# Editing a minibinder against a Lactococcus lactis transcriptional regulator

A glycine lay midway along the main helix of the target site, a gap in a surface of much larger side chains. The target was a helix-turn-helix transcriptional regulator from Lactococcus lactis, and the binder was a 68-residue helical miniprotein. All structures and outcomes came from computational modelling, and none was measured.

Target sequence: MNKDSLFYERLKGMIQQSGKSFNCIERELGYPRNALHNYKYNTAPTGKRLIELSQYFNVTPEFLLGDTEEELQDSPQNLFNHLNEEQKLELLKIVQKWGYDRIDRQQDIKNIIN

Starting binder: SMSPEERADQVFTDFPDAVDEIVDALSSGEISHPEAKRRLEDLGDTSKAQLEEALALVRLERAQARAQ

Predicted starting complex, target first:
Amino acid sequence: MNKDSLFYERLKGMIQQSGKSFNCIERELGYPRNALHNYKYNTAPTGKRLIELSQYFNVTPEFLLGDTEEELQDSPQNLFNHLNEEQKLELLKIVQKWGYDRIDRQQDIKNIIN
Amino acid sequence: SMSPEERADQVFTDFPDAVDEIVDALSSGEISHPEAKRRLEDLGDTSKAQLEEALALVRLERAQARAQ
């Protein structure tokens, strides 16, 4: 038995949570009429479309495919867990630059007030 | 005890608080601007070492799992 309908059930759920219709979201994303609705016939999305939908709904592609129950892409812990080692080291550089910028802004404030 | 991945995450949880301490010391006049920047550099070096150590432990655990 093919269970590609799990993708459609999750897609339908996200559309319902958004408060928008299938047609509304199809127009916003530039999809042909019924492109999203037709997934009810158990067709698989292309990788490109899966990525576009995951970005639109702010969920992981794995969640939309039914590979996980973890839906939130904006969870700080979930985002961190999906970074590889190089990305984690690069994130530290970004946070350190943020720290330098804070120190410089604090000194600028002191100079202005005095 | 914390897993290696949790230890890596803790580095990023702790970093903003440590920066706040440096900024507070600068704001109060306890330290100079150059000293605040030196402290941030030291914080960055320490944080990088801690992150690299945690990631090395993740690699060790993965290598042990593959040897099964």

In the starting model, binder F12 and F15 in helix 1 covered a hydrophobic patch around target L92 and V95. In helix 2, A36 met target I103, and L40 lay over that glycine, G99. Binder D20, K37 and R59 formed salt bridges with target R102, D104 and E85, respectively. Each variant was made from, and compared with, the best design so far, called the reference.

## 1. D20Q and S27Y

The calculation disfavored D20Q with S27Y. In helix 1 of the reference, D20 paired with target R102 and S27 rested against target Q106. The variant could not be placed reliably, so its contacts were unknown. Either the lost charge or the added ring might have been responsible.

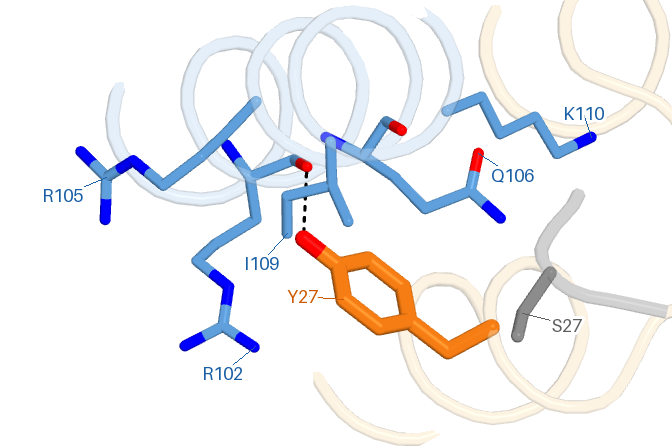
Binder S27Y near target R102, Q106 and K110, with the old side chain gray, the new one orange and target residues blue. The close-ups each come from a single predicted structure, whose polar contacts are dashed; only those that persist from model to model count as bonds in the text.

## 2. L26H and S27G

L26H with S27G was favored, and this variant became the reference. L26 had touched target Q106 and made a backbone hydrogen bond to K110. H26 kept that bond, lay against target I103, Q106 and Q107, and hydrogen-bonded to both glutamines. Binder G27 and V23 gained backbone hydrogen bonds to Q106, while V19 loosened its contacts. Histidine plausibly suited these polar surroundings and glycine may have allowed a closer approach, but their contributions were not separated.

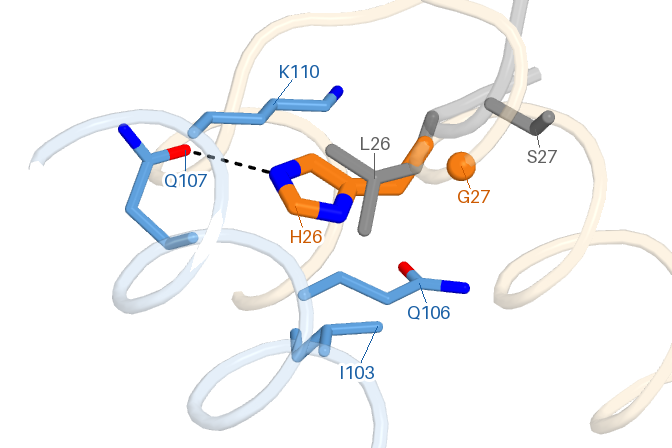
L26H and S27G beside target I103, Q106, Q107 and K110, with the old binder laid onto the new pose.

## 3. E41P

E41P was disfavored by the calculation. E41, in helix 2, had shared a backbone hydrogen bond with target Y100, and no dependable pose emerged for the variant. Proline lacks an amide hydrogen and probably distorted the helix.

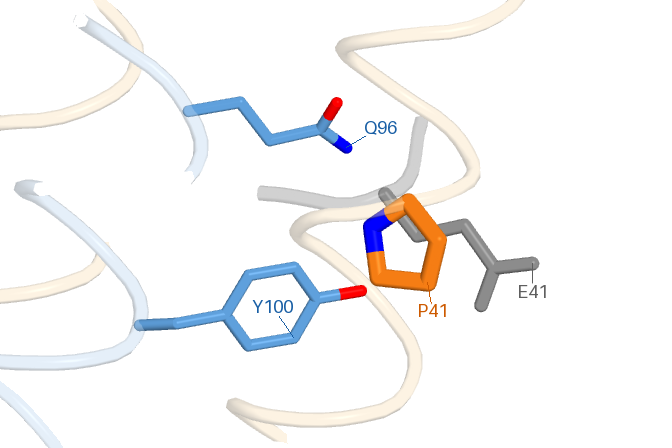
E41P near target Q96 and Y100.

## 4. A36L

The calculation strongly disfavored A36L. The alanine methyl group in helix 2 had sat directly against target I103. With leucine the binding mode was uncertain, perhaps because the space could not hold a larger side chain.

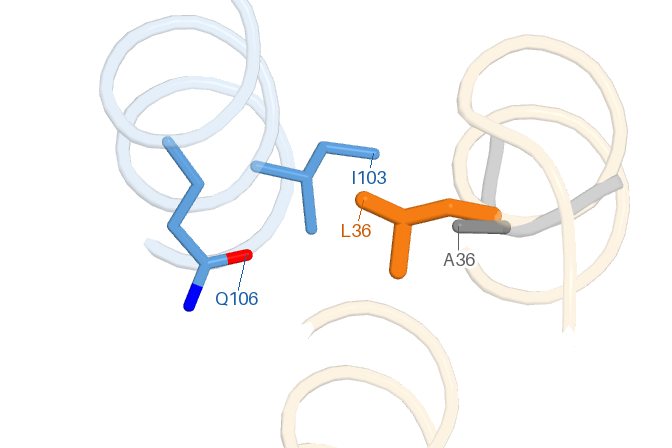
A36L near target I103 and Q106, with the variant laid onto the earlier design's pose.

## 5. R62K

R62K left the calculated outcome essentially unchanged and was not kept. Neither side chain at this helix 2 position made a persistent contact with the target, and the exchange preserved the positive charge.

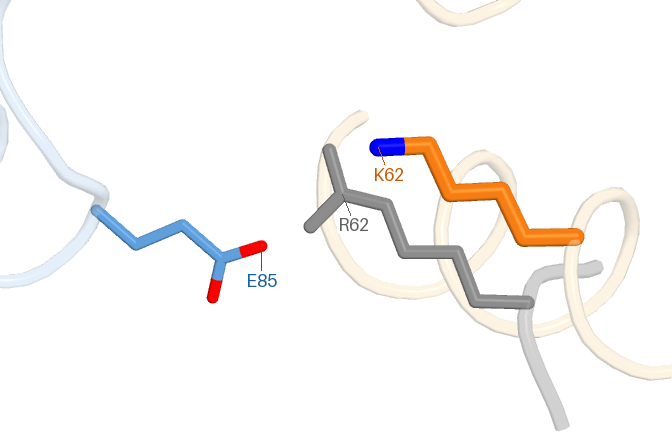
R62K shown with target E85.

## 6. V19S and K37R

V19S combined with K37R was disfavored. In helix 1, V19 had only grazed the target, whereas S19 hydrogen-bonded to target R102. In helix 2, K37 had lain along target Y100 and I103 and paired with D104, but R37 retained only the Y100 contact. The backbone bond from binder E41 to Y100 also disappeared. These losses may have outweighed the new hydrogen bond.

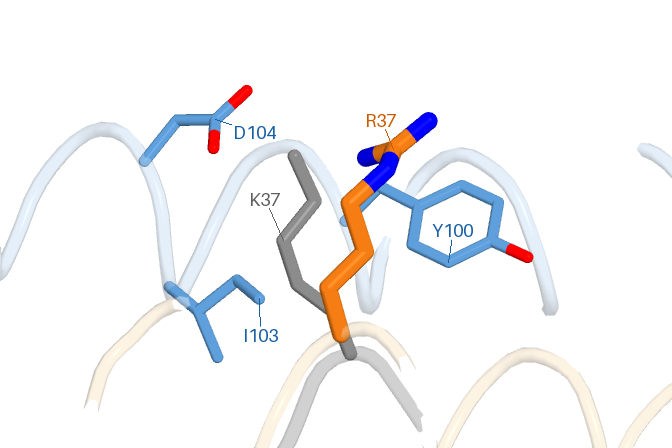
K37R beside target Y100, I103 and D104.

## 7. V23Y and R59Y

V23Y and R59Y together were heavily disfavored. V23 in helix 1 had nestled against target R102 and I103, and R59 in helix 2 had formed the salt bridge with target E85. The model settled on no clear arrangement. Crowding at position 23 and loss of the charge pair were both possible causes.

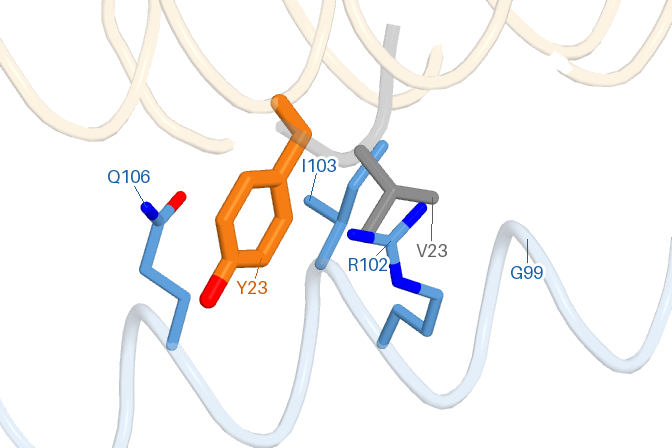
V23Y among target G99, R102, I103 and Q106.

## 8. F15G and H26R

The calculation disfavored F15G with H26R by a wide margin. Both edits fell in helix 1, where F15 had covered target L92, V95 and Q96, and H26 had bonded to target Q106 and Q107. The variant's placement was unresolved. Glycine removed a large hydrophobic surface and tends to weaken helices, while arginine may not have reproduced the histidine's bonding geometry.

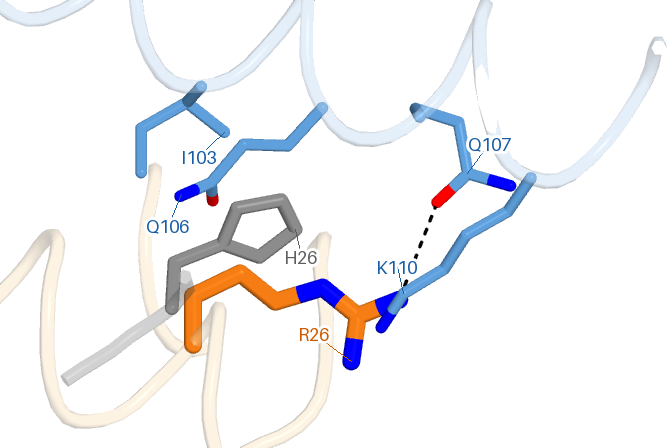
H26R near target I103, Q106, Q107 and K110.

## 9. T13R and L40W

T13R with L40W was strongly disfavored. T13 in helix 1 had merely brushed target Q77, whereas L40 in helix 2 had fitted over target G99, against Y100 and I103. No trustworthy complex was obtained. Tryptophan may have overfilled the space above the glycine, although the arginine could also have contributed.

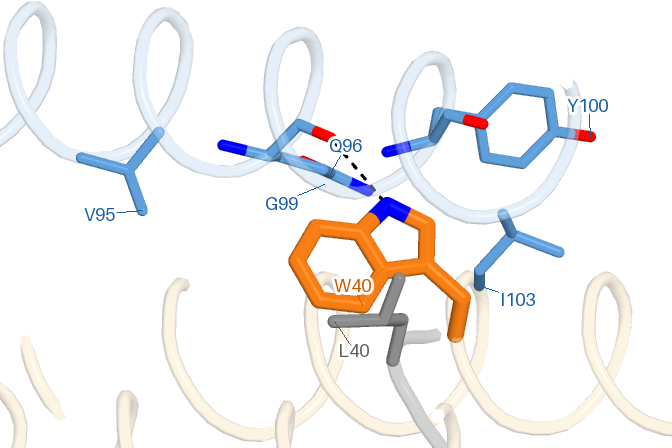
L40W among target Q96, G99, Y100 and I103.

## 10. T13S and H26Y

For T13S with H26Y, the calculation was markedly unfavorable. The first edit trimmed a residue at the margin of target Q77, and the second replaced the histidine bonded to target Q106 and Q107. The pose was uncertain. As with arginine, a longer side chain at position 26 may have fitted poorly, but neither replacement was tested alone.

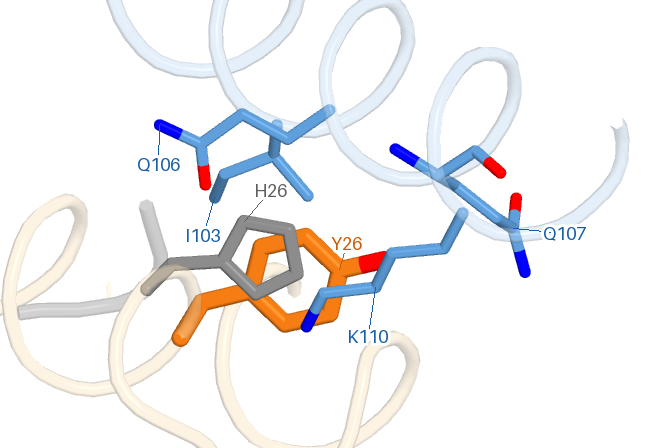
H26Y beside target I103, Q106, Q107 and K110.

## 11. L40D

L40D alone was strongly disfavored. Leucine had supplied a nonpolar surface to target G99, Y100 and I103, and the variant found no convincing pose. Aspartate probably could neither fill that space nor compensate for burying its charge.

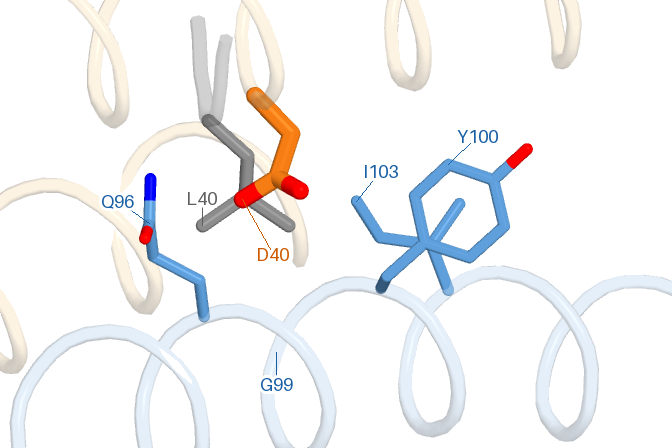
L40D near target Q96, G99, Y100 and I103.

## 12. P16L

The calculation strongly favored P16L, which was carried into the new reference. P16, in helix 1, had made only slight contact with target V95. L16 lay against both P76 and V95, and binder F12 gained contacts with the same residues. Leucine apparently completed a hydrophobic cluster, and removing proline may also have steadied the helix.

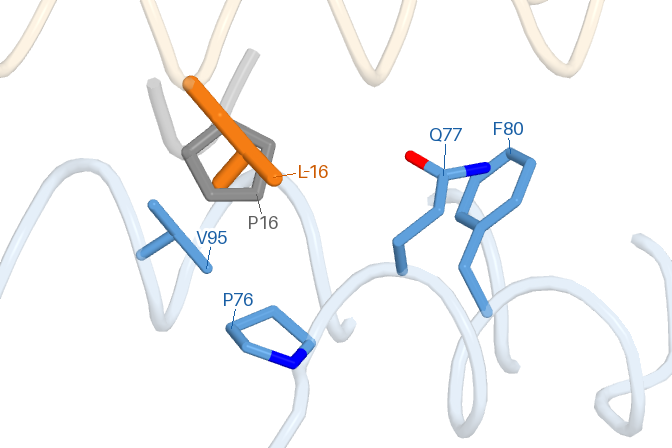
P16L beside target P76, Q77, F80 and V95.

## 13. H33R and K37Y

H33R with K37Y was neither favored nor disfavored, and the reference stood. These helix 2 residues exchanged roles at target D104: position 33 went from a hydrogen bond to a salt bridge, and position 37 did the reverse. Both kept their other contacts, so the changes may have offset each other.

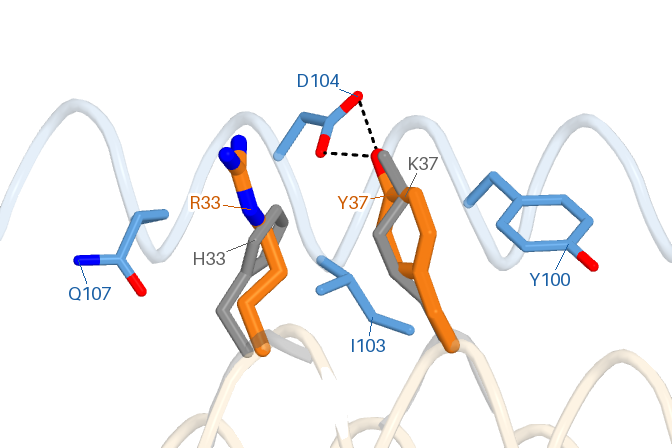
H33R and K37Y around target Y100, I103, D104 and Q107.

## 14. V19Y and L55R

V19Y paired with L55R was sharply disfavored. Y19 lay against target V95 and G99, where valine had made little contact. In helix 2, R55 touched target E85 as leucine had, without forming a salt bridge. Binder D9 gained polar contacts, but L16 lost target P76 and V95, and D20 lost R102. The tyrosine may have displaced its neighbours in helix 1.

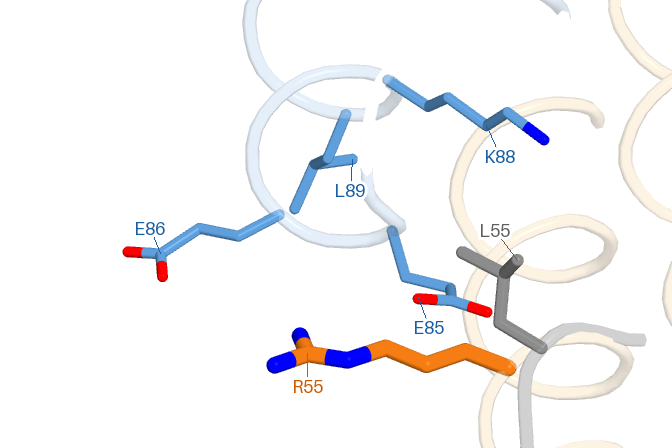
L55R near target E85, E86, K88 and L89.

## 15. H33R

On its own, H33R made no appreciable difference to the calculation and was not adopted. Arginine turned the hydrogen bond with target D104 into a salt bridge and stayed against Q107. However, target I103 lost contact with binder positions 23, 33 and 40, which possibly cancelled any benefit.

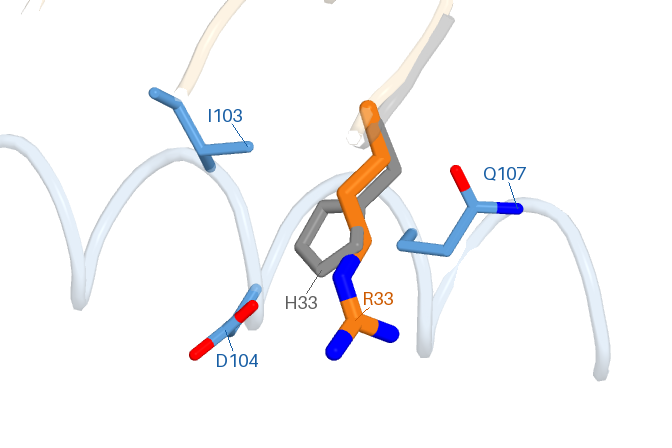
H33R beside target I103, D104 and Q107.

## 16. T13S and K37Y

T13S with K37Y was favored by the calculation, and both edits joined the reference. Where T13 had skimmed target Q77, S13 formed a backbone hydrogen bond to it, as did binder D9. Y37 lay along target Y100, I103 and D104, replacing the salt bridge with a hydrogen bond. Binder F12 gained target L92, although V23 and L40 lost I103. Neither edit was isolated, but the result suggested that H26Y had been the liability in variant 10.

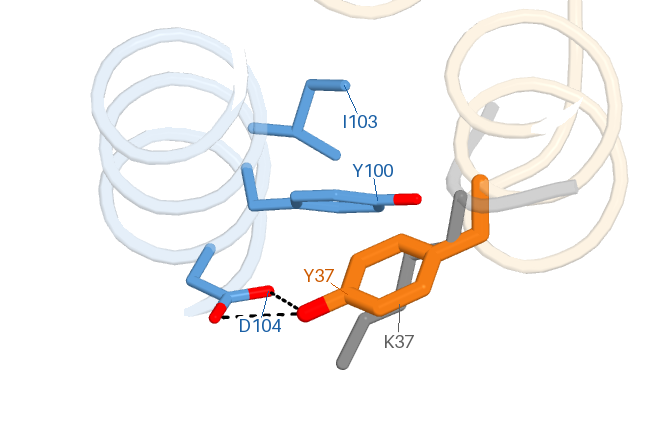
K37Y against target Y100, I103 and D104.

## 17. F12S

The calculation weighed heavily against F12S. The ring in helix 1 had spanned target P76, Q77, F80, L91, L92 and V95, whereas serine reached only F80. The backbone bonds to target Q77 and the salt bridge to R102 also vanished. These distant losses suggested that the phenylalanine helped position the whole helix.

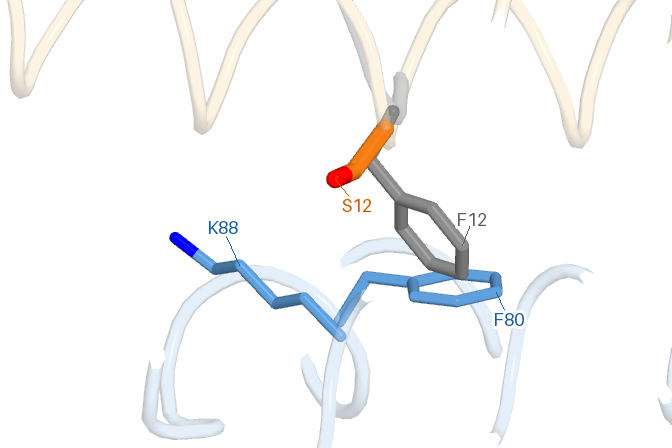
F12S near target F80 and K88, with the old binder laid onto the new pose.

## 18. L16N and L40F

L16N with L40F was disfavored. L16 had been seated against target P76, Q77 and V95, but the polar N16 made only glancing contacts. F40 stayed over target G99 and Y100, trading side-chain contact with Q96 for I103, while binder K48 lost target L92. A weakened hydrophobic cluster at position 16 was a plausible cause, though L40F could not be excluded.

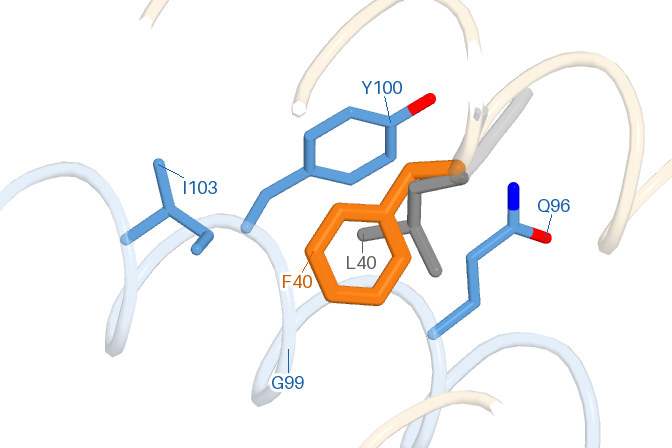
L40F among target Q96, G99, Y100 and I103.

## The final design and what the target wants

Variant 16 was the best overall, carrying T13S, P16L, L26H, S27G and K37Y. The calculation strongly favored it over the start, and its interface was predicted with confidence.

Final binder: SMSPEERADQVFSDFLDAVDEIVDAHGSGEISHPEAYRRLEDLGDTSKAQLEEALALVRLERAQARAQ

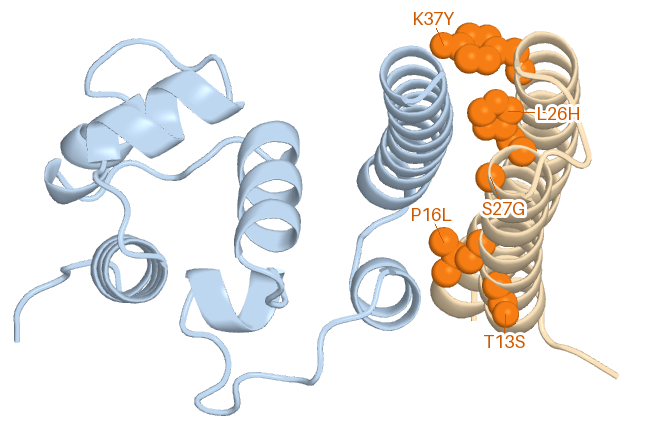
The final complex, with the target pale blue, the binder pale orange and side chains differing from the start as orange spheres.

The predictions favored a hydrophobic cluster on binder helix 1, with F12, F15 and L16 covering the target patch formed by P76, F80, L92 and V95. Single edits supported the aromatic ring at 12 and leucine at 16. On helix 2, they favored a small residue at 36 against target I103 and leucine at 40 over G99.

Around this core, paired edits favored H26 with G27 at target Q106 and Q107, and S13 with Y37 at target Q77 and Y100, respectively. Target D104 accepted either hydrogen bonds or salt bridges from binder positions 33 and 37. Binder D20 and R59 faced opposite charges, although their individual value was untested.

The predictions argued against serine at 12, extra bulk at 36, an acid at 40 and proline at helical position 41. Bulky replacements at 19, 23, 26, 27 and 40 also warranted caution, though each was disfavored only alongside another edit.